# Substitutions in a minibinder against an Acidaminococcus ribonuclease

A glycine lay in a helix at the centre of the binding site, leaving a gap in the surface where a side chain would otherwise stand. It belonged to the target, a ribonuclease from Acidaminococcus, which was paired with a 63-residue minibinder. All structures and binding outcomes described here were computed, not measured.

Target sequence: MKSKKLPESVFLERIHALQRDLCTLASQPVEQKNVNFGVQLIVVNGRERAVVTIYNGKDGWRPVLSQKEGPFFDRVRNVVFGMDAASSTPSGEKGVGPLLTLLGAVKKPGELWAGSDESGKGDYLGPLCVAAVILDEIGAKKLLALGVRDSKTLSDAKIRRLAPQVYAIAKASAAAALMPQQYNEEYEKAQNLNPLLSTYHIGAIMTVLKKVPECHFALVDQFTRSPYIKNELERAVPGLSVYSHTKGEADMAVAAASILARSLFLKKMEELSQEAGFELPFGGGAQATRAAEKIIQQEGRERLGHYAKLHFANTKNLKG

Starting binder: EIDEIEFLIQLPDGTVIPVTDNKESIREARDYLKDRLENADDSTSDELKEAIREGIRRAEKRL

The predicted pose of the binder on its target:
Amino acid sequence: MKSKKLPESVFLERIHALQRDLCTLASQPVEQKNVNFGVQLIVVNGRERAVVTIYNGKDGWRPVLSQKEGPFFDRVRNVVFGMDAASSTPSGEKGVGPLLTLLGAVKKPGELWAGSDESGKGDYLGPLCVAAVILDEIGAKKLLALGVRDSKTLSDAKIRRLAPQVYAIAKASAAAALMPQQYNEEYEKAQNLNPLLSTYHIGAIMTVLKKVPECHFALVDQFTRSPYIKNELERAVPGLSVYSHTKGEADMAVAAASILARSLFLKKMEELSQEAGFELPFGGGAQATRAAEKIIQQEGRERLGHYAKLHFANTKNLKG
Amino acid sequence: EIDEIEFLIQLPDGTVIPVTDNKESIREARDYLKDRLENADDSTSDELKEAIREGIRRAEKRL
Repeated sequence: MKSKKLPESVFLERIHALQRDLCTLASQPVEQKNVNFGVQLIVVNGRERAVVTIYNGKDGWRPVLSQKEGPFFDRVRNVVFGMDAASSTPSGEKGVGPLLTLLGAVKKPGELWAGSDESGKGDYLGPLCVAAVILDEIGAKKLLALGVRDSKTLSDAKIRRLAPQVYAIAKASAAAALMPQQYNEEYEKAQNLNPLLSTYHIGAIMTVLKKVPECHFALVDQFTRSPYIKNELERAVPGLSVYSHTKGEADMAVAAASILARSLFLKKMEELSQEAGFELPFGGGAQATRAAEKIIQQEGRERLGHYAKLHFANTKNLKG
Repeated sequence: EIDEIEFLIQLPDGTVIPVTDNKESIREARDYLKDRLENADDSTSDELKEAIREGIRRAEKRL
């Protein structure tokens, strides 16, 4: 197979250009470190730290980023992958918001499309949730007017308010909550989140397509380079065209799915909190570790997997 | 309005079969798996055949 490795001088020129762009997001100079077959750029903004690794191997220029979430990390990803940030932050004036669809170049205006998204993948406690939604353009315009956009840009209160509107307007919707006990069993087999996540995106999309067989387009946010999602969906649903996009959240069907996934995550966290007898925190930080220690004290170590995704580093940091 | 997926059956060949919380979905998954098993040939691994049988058992248990 022919190597795509860049000449060293070309690679470094691109690294320096990227470093200059990333400096616009940083509160201090962007640190550069050499690694095997590449370079790391370390972007710090206050207390937030993103690591951007660029490999120059036989596949050529290959960026790898932190799996962290949030506006800072989104901006870093946008710079690294060269995507123009859609105007996702309203200024109080007319601006560019989320799009009706990312599939406008491949589908006709009257055609339906499916989108999917997940919630809870970065939370130590609670489930992994995945949802899928089918829209037409009339529904997408209604959701846009209601303020539907990527759930990461919305408060949980607004997500709870919007989720019923998504149900009412979508042509079909489906969701799954993979609770921690089952999550841990499935993760142990794969030892990798991406195959597990792929399986649930496939399942959610298949479910809505069964309800609306006239839908011939699906969009999945690109979280892996594997063709598995595309191949399995197109095999199972003849005539379906599957697309992936690194900024899939700009699409209204993906954004609507993100709201349903987050809404289900919130519901399941409330159920787990009632079971634990106290409010379980979100995230993968120290608060989640302390909550897990309280669960162990109350219910024993053997019960931890009922609440927590055990492969998280938090598990190794537990005192108990 | 929203279909809640109760579980997924994933086969060793990468096939994904979602099962929602209704008997029609469960019967469809079972029937698909029975057809796969009936059409198995020498190229179908023992691992795949056993996964199919287990999927059938999971579906039938819920019927």

In the starting model, the binder's first two strands lay over the glycine, G203, and its neighbours T199, Y200, I202 and M206. Binder residues D3 and I5, in the N-terminal loop, paired through their backbone with the target strand carrying S173 and A175. Throughout, residues numbered up to 63 are the binder's, and higher numbers are the target's.

## E4M and L8V

With E4M and L8V, computed binding went up sharply. In the loop, E4 had only grazed A175, whereas methionine lay against A175 and L264, a nonpolar patch suited to its flexible, uncharged chain. On the first strand, valine retained leucine's contacts with T199 and Y200, reached G203 and gained a backbone hydrogen bond to Y200. The smaller residue may have let the strand settle closer, since the E6 backbone also bonded to Q182, although some contacts elsewhere were lost. Both substitutions were kept, their separate contributions unknown.

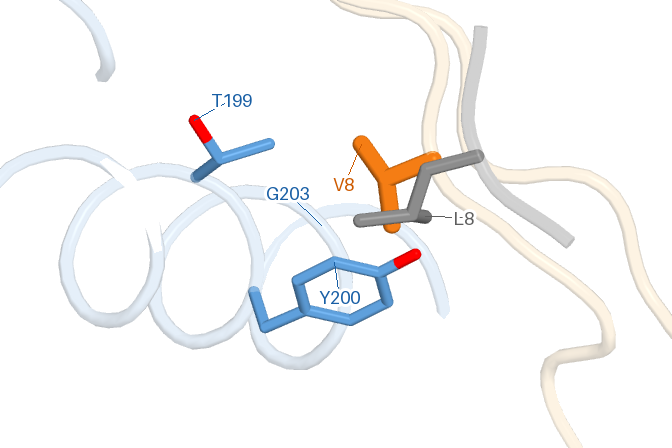
L8V beside target T199, Y200 and G203, with the old side chain gray, the new one orange and target residues blue. The close-ups each come from a single predicted structure, whose polar contacts are dashed; the description keeps to bonds found in a majority of the models.

## I5E, V8R and E54R

The mutant carrying I5E, V8R and E54R came out far behind the best design so far in the prediction. It could not be placed reliably on the target. Charges had replaced I5, which nestled among A175, A176 and A204, and V8, which faced G203; burying them would probably be costly. On the second helix, arginine replaced the acidic partner of K189.

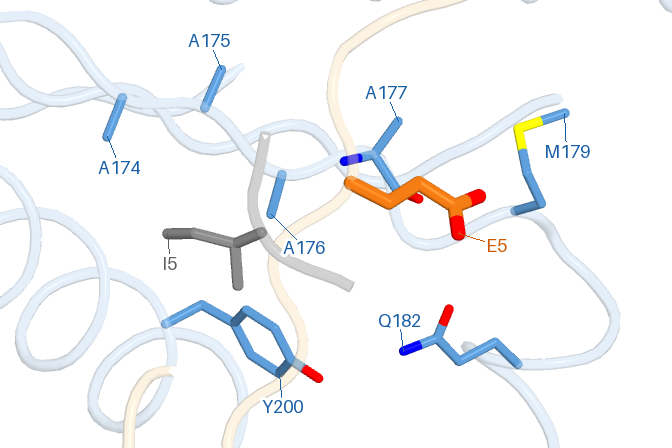
I5E laid onto the earlier design's pose, near target A174 to A177, M179, Q182 and Y200.

## I2R, Q10M and P18E

Together, I2R, Q10M and P18E were expected to hurt greatly. No trustworthy arrangement emerged, leaving only the former contacts as a guide. I2 had rested against Y167, S173 and A174, and P18 against G203 and M206, surfaces that plausibly suit nonpolar residues better than charged ones. Methionine also lacked the amide with which Q10 had bonded to T199 and Y228.

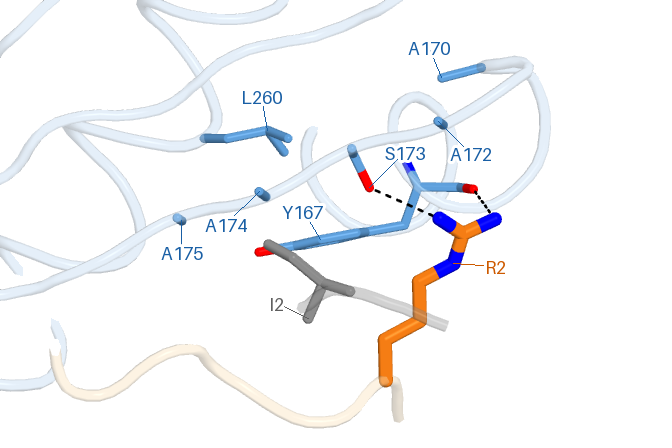
I2R among target residues including Y167, S173, A174 and L260.

## D3E, R58N and R62Y

The combination of D3E, R58N and R62Y was inferior by the score. E3 preserved the backbone pairing and the salt bridge to K211, and residue 62 only brushed Q182 in either form. The clearest difference was on the second helix, where N58 gave up arginine's salt bridge with E186. That loss may have outweighed any relief from removing a positive charge near K189.

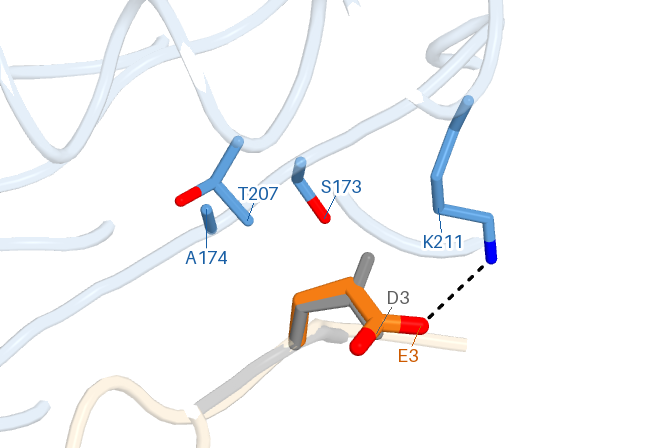
D3E with target S173, A174, T207 and K211.

## D3L, V8Y and Q10F

Computed binding went down steeply with D3L, V8Y and Q10F. The model found no dependable placement for this mutant. Leucine could not reproduce the charge pairing of D3 with K211, nor phenylalanine the hydrogen bonds of Q10. Tyrosine may also have been too bulky for valine's place against the target helix.

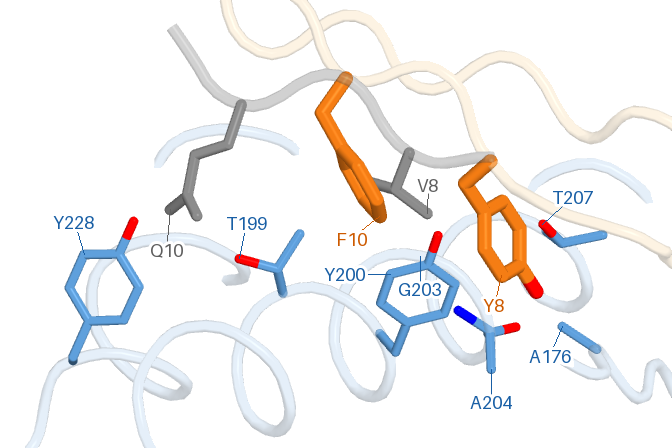
V8Y and Q10F near target T199, Y200, G203 and Y228.

## M4E and V8I

M4E with V8I came out behind in the prediction. Restoring glutamate removed the L264 contact and left little with A175. I8 still met T199 and Y200 but lost G203 and the backbone bond to Y200, much like the original leucine. The bond to Q182 and the salt bridges to E186 and K189 also disappeared, suggesting that the binder had shifted. The E4M, L8V mutant remained the best design so far.

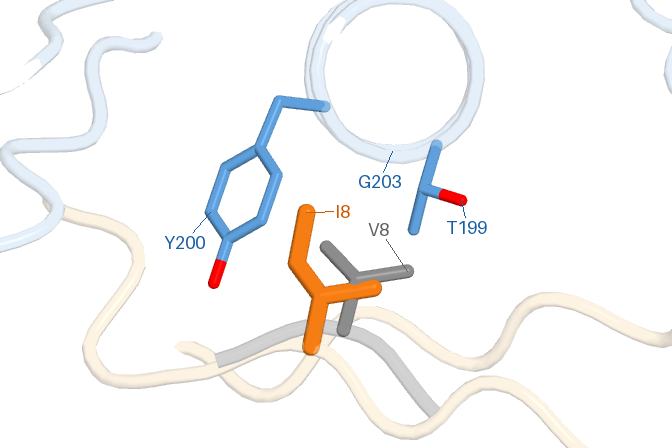
V8I facing target T199, Y200 and G203.

## Q10K, V16I and E54D

The mutant with Q10K, V16I and E54D was superior by the score and became the best design so far. K10 kept the hydrogen bond to Y228 but not that to T199. On the second strand, I16 met I202 and M206 as valine had, and D54 maintained the salt bridge with K189. Isoleucine might have covered its hydrophobic partners more fully, but the contacts did not explain the gain.

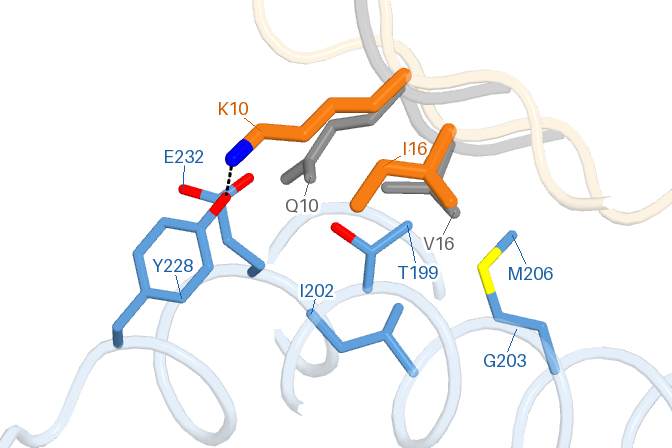
V16I and Q10K near target T199, I202, M206 and Y228.

## E6L, N22D and A59T

E6L, N22D and A59T were jointly expected to help, and all were carried forward. Residue 6 bonded to Q182 through its backbone both before and after. Neither loop position 22 nor helix position 59 was in sustained contact with the target, so the interface offered no evident reason for the improvement.

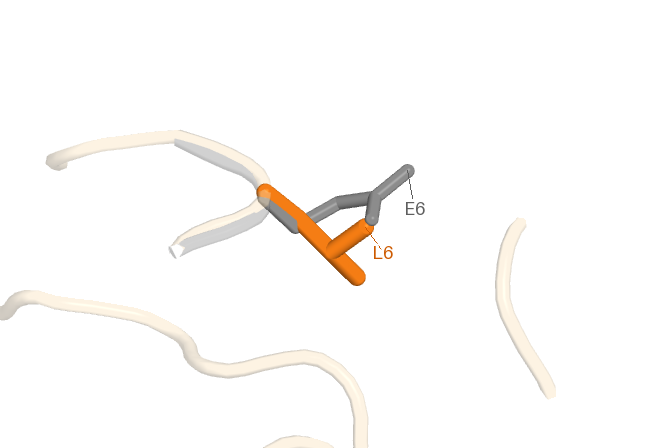
E6L, with no target residue near enough to be drawn.

## I2V, V8I and I16S

Introducing I2V, V8I and I16S sent computed binding far down. V2 held on to Y167 and A174 but no longer reached S173. I8 touched G203 this time, yet again lacked the backbone bond to Y200. Small, polar S16 scarcely met I202 and M206, probably leaving exposed a hydrophobic patch that isoleucine had covered. Any of these losses could have contributed.

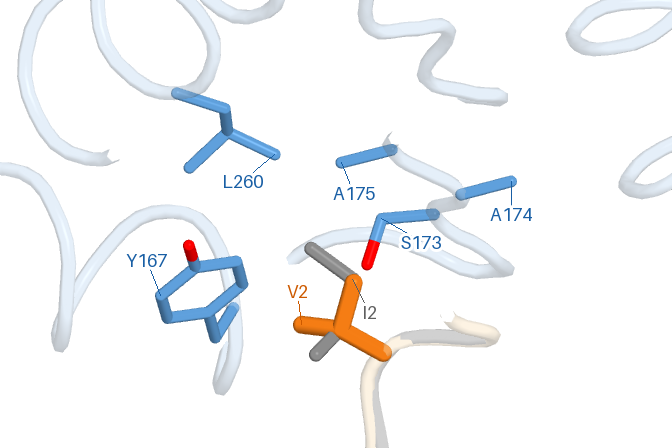
I2V beside target Y167, S173, A174, A175 and L260.

## I5Y, F7S and V8T

By the score, the I5Y, F7S and V8T mutant was greatly inferior. Its position on the target was too uncertain to assign contacts. Tyrosine may have overfilled the alanine-lined space around I5, while threonine put a hydroxyl where V8 had offered a methyl group. F7 had only skimmed Q182, E186 and Y200, making its replacement hard to interpret.

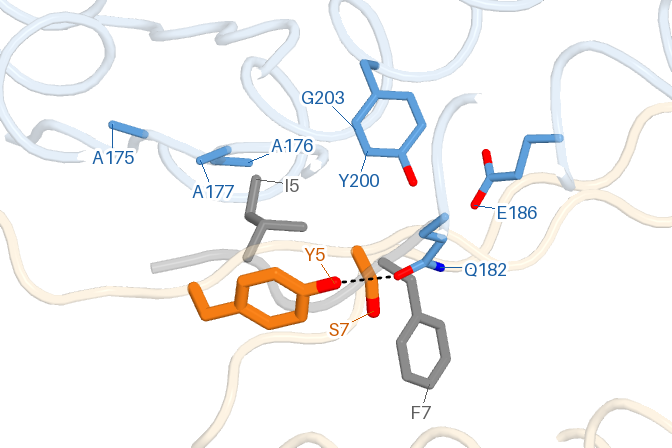
I5Y and F7S near target A175, A176, Q182, E186 and Y200.

## I2V, I5L and D13W

The prediction put I2V, I5L and D13W behind the best design so far. V2 again lost S173. L5 kept the backbone bond to A175, but its side chain traded that residue for G203 and T207, so a similarly hydrophobic residue of different shape sat differently. D13 had been only marginally in touch with R235, and tryptophan found no lasting partner.

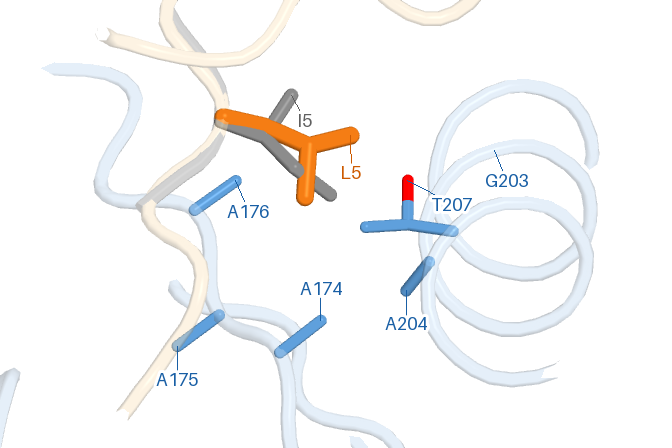
I5L between target A174 to A176 and G203, A204 and T207.

## I5V and L6F

Pairing I5V with L6F was expected to hurt severely. The backbone bonds to A175 and Q182 survived, but V5 lost isoleucine's contact with A204 and touched T207 instead. The shorter side chain may have underfilled the space between the target's strand and helix. F6 added no contact, and a cost from its ring could not be excluded.

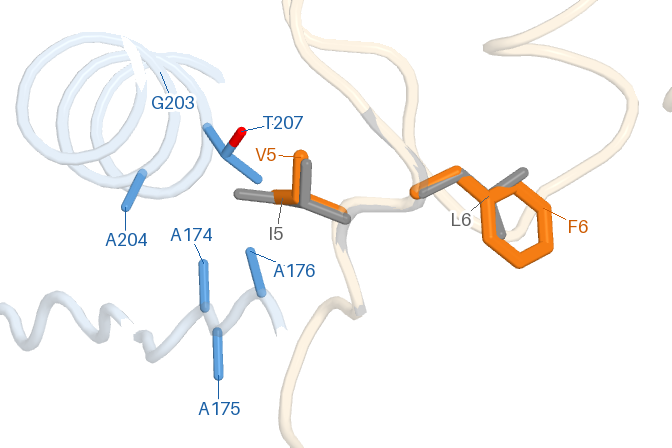
I5V and L6F with target A174 to A176, G203, A204 and T207.

## V8N and K10I

After V8N and K10I, computed binding went down. N8 retained the backbone bond to Y200 and added a hydrogen bond to the T199 backbone, but lost G203. I10 exchanged the Y228 hydrogen bond for a nonpolar contact with T199. Elsewhere, I16 left M206 for T199, and D54 parted from K189. The new interactions apparently did not make up for the old.

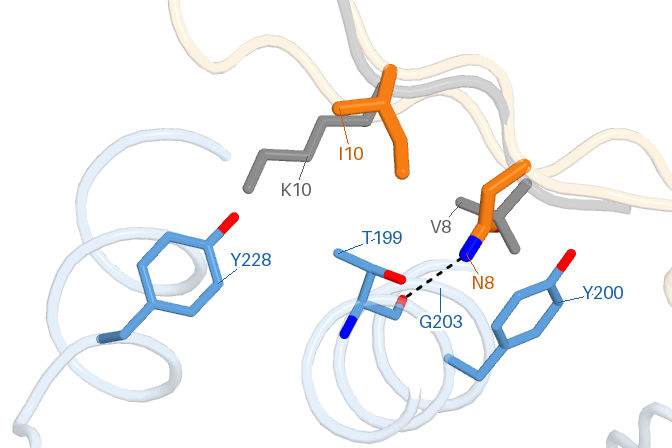
V8N and K10I beside target T199, Y200, G203 and Y228.

## I2Y, I5L and L6H

With I2Y, I5L and L6H, the mutant fell far behind in the prediction. Y2 stayed against Y167 and S173 but swapped A174 for A175. L5 again leaned toward G203 and T207, while H6 kept the backbone bond to Q182. Leucine's altered fit was a possible cause, though these modest rearrangements did not account for the size of the drop.

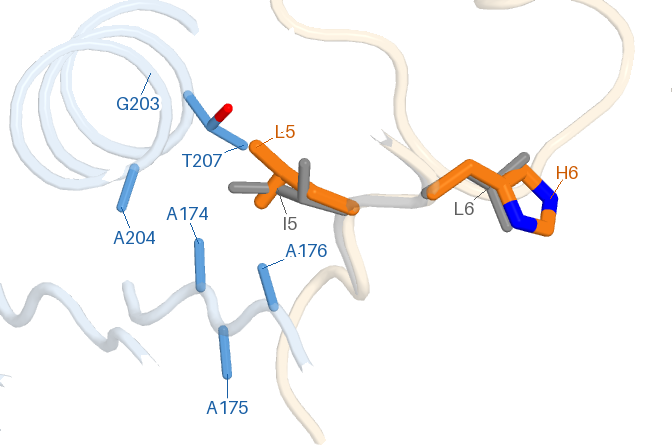
I5L and L6H near target A174 to A176, G203, A204 and T207.

## The design with E4M, E6L, L8V, Q10K, V16I, N22D, E54D and A59T

The best design overall combined these eight substitutions. It was far superior to the start by the score, and its interface was predicted with confidence.

Final binder: EIDMILFVIKLPDGTIIPVTDDKESIREARDYLKDRLENADDSTSDELKEAIRDGIRRTEKRL

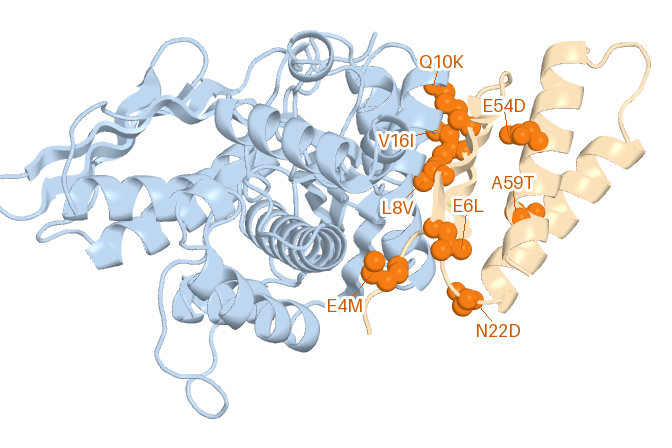
The final complex, with the target pale blue, the binder pale orange and side chains that differ from the start as orange spheres.

The predictions favored a binder loop paired with the target strand through the backbone of positions 3 and 5, with nonpolar side chains around it: isoleucine at 2 against Y167, methionine at 4 against L264, and isoleucine at 5 spanning A175, A176 and A204. Over the target helix they favored compact valine at 8, which combined contact with G203 and a backbone bond to Y200, together with isoleucine at 16 and proline at 18 across I202, G203 and M206.

Around this core, the preferred design had a hydrogen-bond donor at 10 for Y228, acidic residues at 3, 28 and 54 for K211, K210 and K189, and arginine at 58 for E186. The predictions disfavored mutants with charged or aromatic residues at 2, 5 or 8, polar residues at 16 or 18, or nonpolar residues at 10. Even close relatives of I5 and V8 appeared only in lower-ranked designs. Because substitutions always came in groups, these preferences remained inferences, pointing to closely fitted aliphatic side chains at the centre and complementary charges at the rim.